User: My target is a YrrS family protein from the Bacillus cereus group, paired with a 93-residue minibinder. Which surface does the binder cover?

Target: QEKGSQTNPSWKPIGTEQGAKPEMKFKEGTVDWSEMKKAISYAVDVPESQLIFDFIGNNGNNKAYGNVRDKQSNKKYKVNIDWVENQGWKPASVQVVK

Starting binder: LNLEGVDYKDERQVRRAQREILRETDLEGVVRQLRIVFKRAGLSDQDYNNHKDNLDNIEVYVKKAIALDDQAAKDEIREKFVVMIGDFARLLQ

A model of the two together, with the target as the first chain:
Amino acid sequence: QEKGSQTNPSWKPIGTEQGAKPEMKFKEGTVDWSEMKKAISYAVDVPESQLIFDFIGNNGNNKAYGNVRDKQSNKKYKVNIDWVENQGWKPASVQVVK
Amino acid sequence: LNLEGVDYKDERQVRRAQREILRETDLEGVVRQLRIVFKRAGLSDQDYNNHKDNLDNIEVYVKKAIALDDQAAKDEIREKFVVMIGDFARLLQ
Repeated sequence: QEKGSQTNPSWKPIGTEQGAKPEMKFKEGTVDWSEMKKAISYAVDVPESQLIFDFIGNNGNNKAYGNVRDKQSNKKYKVNIDWVENQGWKPASVQVVK
Repeated sequence: LNLEGVDYKDERQVRRAQREILRETDLEGVVRQLRIVFKRAGLSDQDYNNHKDNLDNIEVYVKKAIALDDQAAKDEIREKFVVMIGDFARLLQ
């Protein structure tokens, strides 16, 4: 268990337009990118417009992560998200980073 | 600005590069230099693809900020480069 990492048993998958598996496209303008940003925003409970997405990357099969900053608080987060078949990305953990 | 000449294992050189990026006007030049840096670094395929894809996305923002002459967006992009270089340096440790 990572130091400062938080989980929330109430997290649900955010839904998806894709299907059983994500295409894992890390390109601006794709459905994948849009859905990953939505899941990360949900995980940290900060609207997308108030986040800076510094990095979103592949974290293994059907796994991704994001490094984001809150524009108002200047807080930094590392968010892990896992794919749920036919249901989309589900937050797996949030870590506040320095 | 010479990002290709930085020793990313030397924290002082990385911090100097980060300060120089914050005043850099040629943001497309920063993208071009970072592509070379990431390509030569010997990263795993996953790490390389992650860096390449994130840099490609930043390049979209760079072109948009230039086209709109959006100074706030340019400053945000400079901060993205600073964070990316710092994270890249830590990956190499």

Advisor: Its third and fourth helices cover the target's strand from Phe53 to Asn58 and a loop carrying Phe26, Lys27 and Glu28. All structures and binding outcomes here come from computational prediction, not measurement. Each design makes one replacement in the incumbent, the best binder so far, and is compared with it.

User: Binder Lys80, on helix 4, hydrogen-bonds to the backbone of target Phe53. Is Lys80Asp predicted to disrupt association?

Advisor: Yes, severely, and no reliable bound arrangement emerges. Aspartate cannot donate that hydrogen bond, and it probably brings negative charge close to target Asp54.

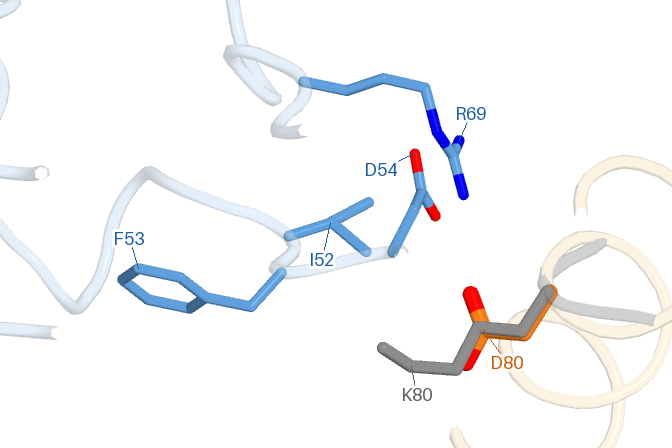
Lys80Asp overlaid on the earlier pose near target Ile52, Phe53, Asp54 and Arg69, with the old side chain gray, the new one orange and target residues blue. Each close-up shows one of several predicted models, with close polar atoms joined by dashes; the description keeps to bonds found in a majority of the models.

User: Binder Asn54, on helix 3, touches target Phe55 and hydrogen-bonds to the Ile56 backbone. Could Asn54Leu give a tighter modelled hold?

Advisor: No, a much looser one, with the binder's placement uncertain. Leucine is similar in size but has no amide, so it probably leaves a backbone group on the target's strand without a partner.

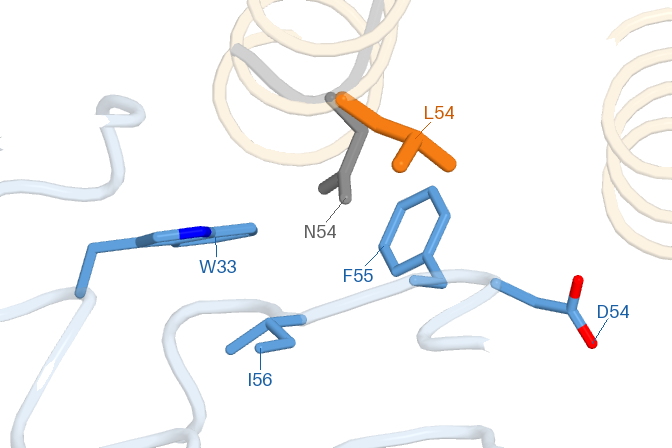
Asn54Leu overlaid on the earlier pose near target Trp33, Asp54, Phe55 and Ile56.

User: A turn earlier, binder Asn50 lies against target Phe55, Gly57 and Asn58, hydrogen-bonding to the Asn58 backbone. Is Asn50Tyr expected to enhance or reduce affinity?

Advisor: It is expected to reduce it sharply, and no convincing complex forms. A large ring probably cannot fit where the helix runs so close to the strand, and the amide's bond is sacrificed too.

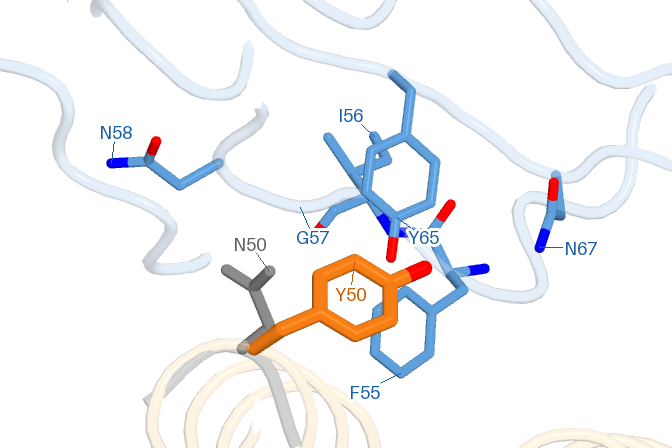
Asn50Tyr overlaid on the earlier pose near target Phe55, Ile56, Gly57 and Asn58.

User: Back at binder Lys80 and its bond to target Phe53, is predicted binding preserved, improved or reduced with Lys80Leu?

Advisor: Reduced, again without a dependable pose. Leucine adds no negative charge, which may explain why it costs less than aspartate, but it cannot supply the hydrogen bond either.

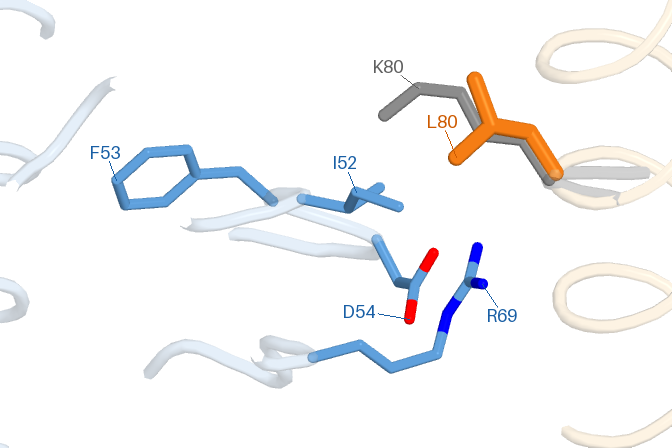
Lys80Leu overlaid on the earlier pose near target Ile52, Phe53, Asp54 and Arg69.

User: Binder Met84, on helix 4, rests on target Phe55. Could Met84Phe boost computed binding?

Advisor: Yes, it likely gives a large boost, and this design becomes the incumbent. Phe84 touches the same target residue, and a rigid aromatic ring plausibly fits against Phe55 better than flexible methionine does. Elsewhere, binder Tyr61 stops packing against target Glu28 but keeps its hydrogen bond to it.

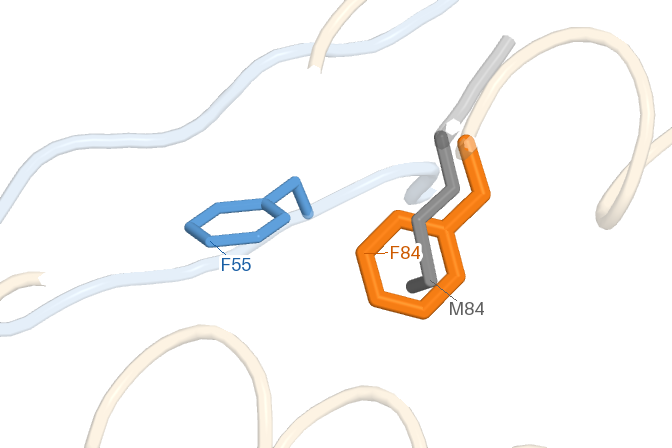
Met84Phe beside target Phe55.

User: Binder Ala65, on helix 3, has no lasting contact with the target. Does the Ala65Val variant lose predicted affinity?

Advisor: Yes, a great deal, and its position on the target becomes uncertain. Interface contacts do not explain this. Valine branches right beside the backbone and suits helices less well than alanine, so it may disturb the binder's own fold.

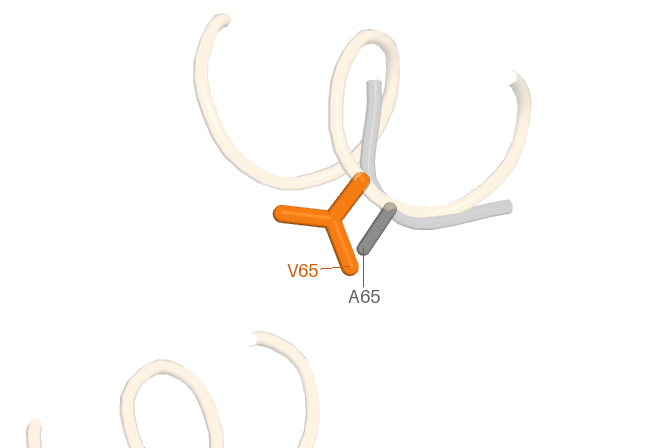
Ala65Val, with no target residue near enough to draw.

User: Binder Asp53, on helix 3, leans against Phe26 in the target's loop. Does Asp53Val disrupt the modelled association?

Advisor: Yes, badly, leaving no trustworthy pose. A hydrophobic group might seem suited to a phenylalanine neighbour, but the loop also presents polar backbone, which aspartate can probably engage and valine cannot.

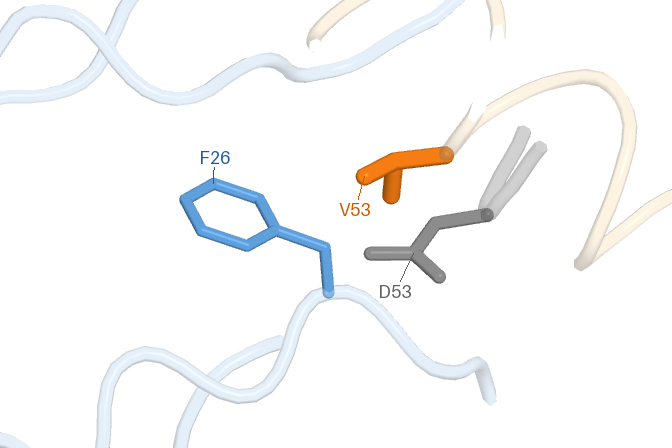
Asp53Val beside target Phe26.

User: Binder Tyr61, on helix 3, hydrogen-bonds to target Glu28. Could Tyr61Lys tighten the predicted hold?

Advisor: Yes, the hold is tighter, and this is the new incumbent. Lys61 forms a salt bridge with Glu28, and pairing opposite charges is the likely benefit. Other contacts shift too: binder Gln46 and Asp47 gain hydrogen bonds to target Asn58, and binder Asn50 reaches target Phe26, while Gln46 leaves target Asn59 and Gly60.

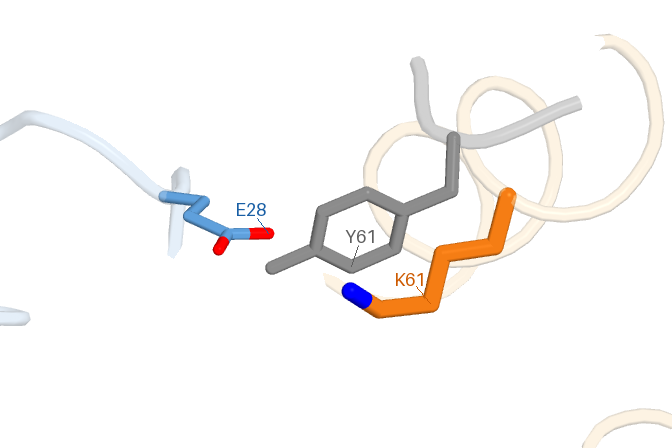
Tyr61Lys beside target Glu28.

User: Binder His51, also on helix 3, touches target Phe55. Is His51Tyr expected to be affinity-enhancing or affinity-reducing?

Advisor: Enhancing, by the prediction, so it joins Phe84 and Lys61 in the incumbent. Tyr51 has the same partner, so no new contact accounts for the gain. Its larger ring may simply cover Phe55 more fully.

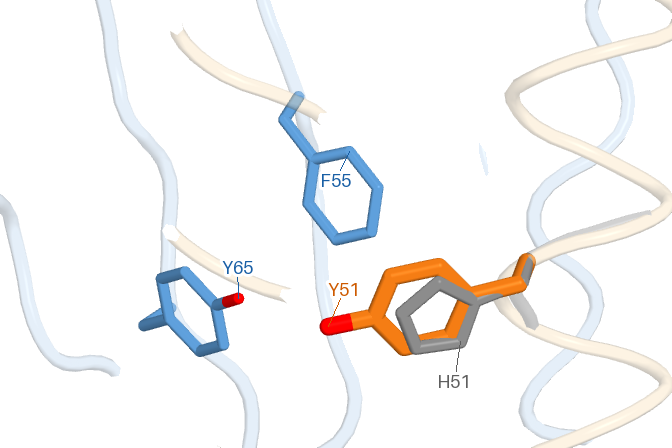
His51Tyr beside target Phe55 and Tyr65.

User: In this incumbent, binder Lys80 bonds to the target's Phe53 backbone and also lies against Asp54, forming a salt bridge. Does Lys80Arg preserve, improve or reduce computed binding?

Advisor: It greatly reduces it. Arg80 keeps the backbone bond and still touches Asp54, and binder Asp87 gains contact with target Phe55, but the salt bridge disappears. Positive charge alone seems insufficient: lysine's compact tip may serve both partners in a way that arginine's broad, flat one cannot.

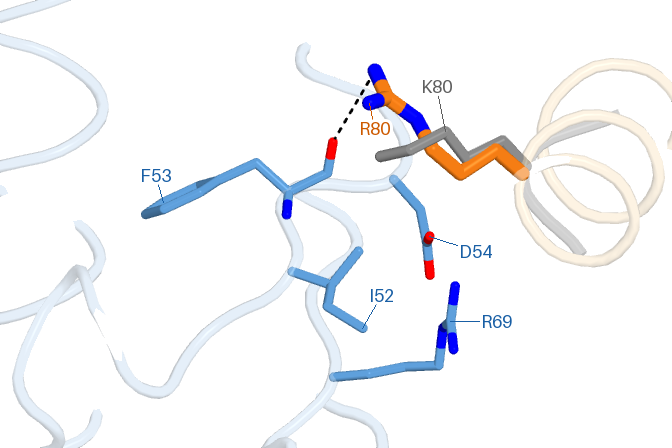
Lys80Arg beside target Ile52, Phe53, Asp54 and Arg69.

User: Could Lys80Trp, replacing that same link to target Phe53 and Asp54, boost predicted binding?

Advisor: No, it likely weakens binding considerably. Trp80 lies against target Ile52 and Asp54 and hydrogen-bonds to the latter, but both the backbone bond and the salt bridge are gone. Binder Glu76 and Glu79 also lose contacts with target Arg69, and Glu79 its salt bridge to target Lys76, suggesting that the bulky ring displaces helix 4.

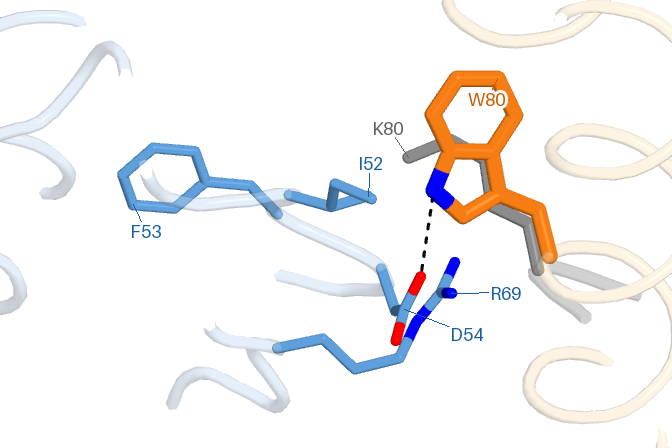
Lys80Trp beside target Ile52, Phe53, Asp54 and Arg69.

User: Binder Asp53 now hydrogen-bonds to the backbone of target Phe26 and touches both Phe26 and Lys27. Does Asp53Ile lose affinity in the prediction?

Advisor: Yes, heavily. Ile53 has no steady partner, binder Gln46 and Asp47 lose their bonds to target Asn58, and binder Asn50 leaves target Phe26. Target Arg69 gains a salt bridge with binder Glu76 but sits near the like charge of binder Lys80, as target Lys98 does near binder Arg15. The binder appears to shift, and, as with valine, losing a polar anchor on the loop is the likely cause.

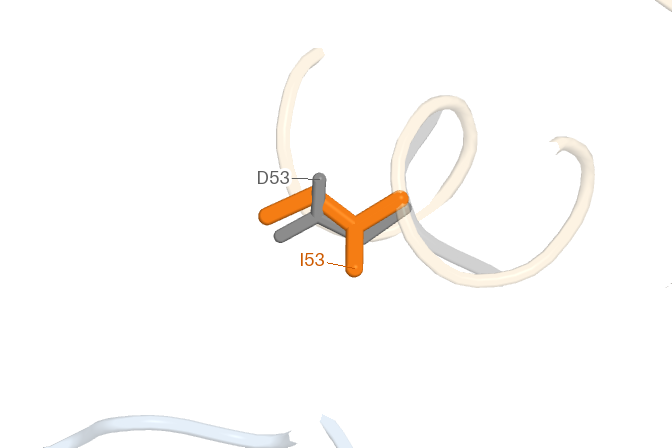
Asp53Ile with the previous binder overlaid on the new pose and no target residue near enough to draw.

User: Binder Asn57, on helix 3, hydrogen-bonds to the backbone of target Phe26 and Glu28 and touches Lys27 and Glu28. Is Asn57Pro predicted to disrupt association?

Advisor: Yes, severely, with no credible docked structure. Proline removes the amide that makes both bonds and also tends to kink helices. Either effect could be responsible.

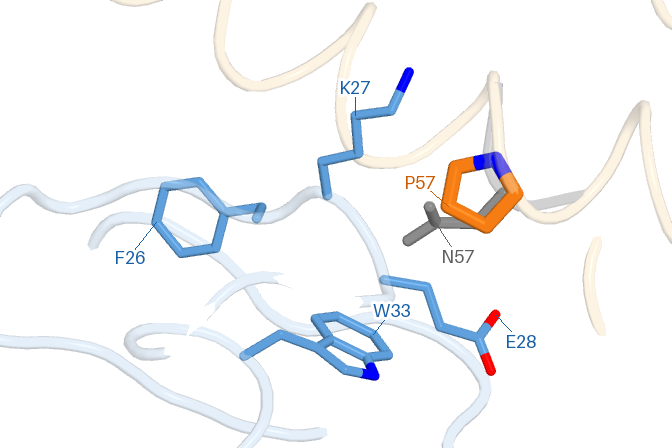
Asn57Pro overlaid on the earlier pose near target Phe26, Lys27, Glu28 and Trp33.

User: Binder Val83, on helix 4, sits against target Asp54 and Asn67. Could Val83Thr give a tighter computed hold?

Advisor: No, the hold stays similar, and the incumbent keeps valine. Thr83 retains both contacts, while binder Asp87 picks up target Phe55. Threonine has nearly valine's shape, so fit seems to matter more here than polarity.

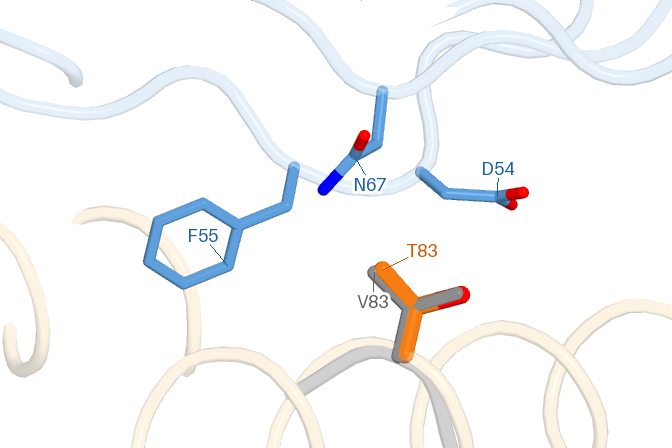
Val83Thr beside target Asp54, Phe55 and Asn67.

User: At that same spot against target Asp54 and Asn67, is Val83His expected to enhance or reduce affinity?

Advisor: A large reduction is expected. His83 still touches Asp54 but trades Asn67 for target Arg69 and Lys76. Three links vanish: binder Glu76 to target Arg69, binder Glu79 to target Lys76, and the packing of binder Asn50 against target Asn58. The ring is probably too large for the space.

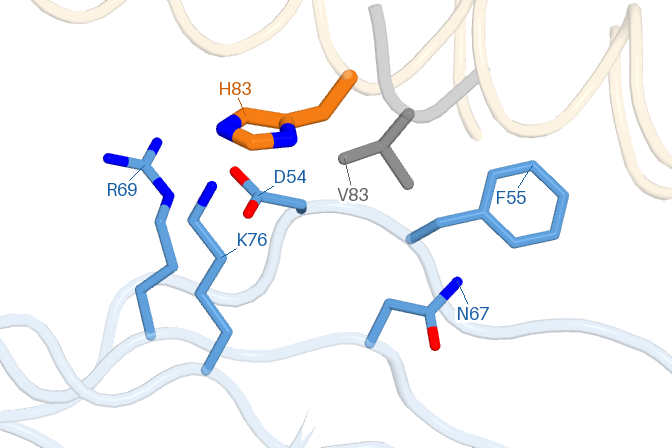
Val83His beside target Asp54, Asn67, Arg69 and Lys76.

User: With Val83Ala at that site, is modelled binding preserved, improved or reduced?

Advisor: Much reduced. Ala83 only grazes target Asp54 and loses Asn67, although binder Asp87 again reaches target Phe55. A lone methyl group probably leaves a gap that valine or threonine fills.

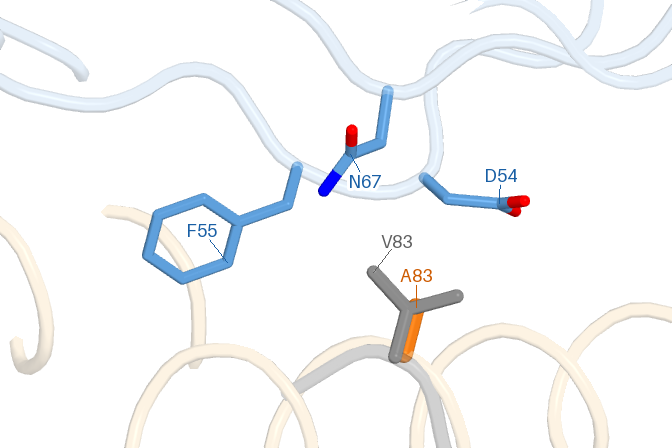
Val83Ala beside target Asp54, Phe55 and Asn67.

User: Which design comes out best overall?

Advisor: The one carrying Met84Phe, Tyr61Lys and His51Tyr. It is predicted to bind far better than the starting binder, and its interface is modelled with confidence.

Final binder: LNLEGVDYKDERQVRRAQREILRETDLEGVVRQLRIVFKRAGLSDQDYNNYKDNLDNIEVKVKKAIALDDQAAKDEIREKFVVFIGDFARLLQ

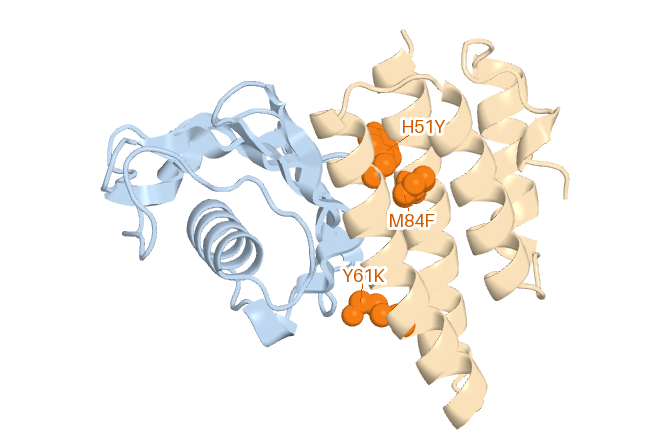
The whole final complex, with the target pale blue, the binder pale orange and the side chains that differ from the start shown as orange spheres.

User: What does this target want from a binder?

Advisor: The predictions favor aromatic rings around target Phe55, supplied by binder Phe84 and Tyr51. They also favor short polar side chains along helix 3 that hydrogen-bond to the target's backbone: binder Asn50 and Asn54 for the strand, and Asp53 and Asn57 for the loop.

Two binder lysines pair with acidic target residues, Lys61 with Glu28 and Lys80 with Asp54. Lys80 also bonds to the target's Phe53 backbone, and none of its tested substitutes matches it, even arginine. Binder position 83 suits a small branched side chain, valine or threonine, against target Asp54 and Asn67.

The predictions argue against hydrophobic or bulky replacements for the backbone-binding residues, proline within helix 3, and either a ring or alanine at position 83. They also favor keeping binder Ala65 over valine, even though it makes no steady contact with the target.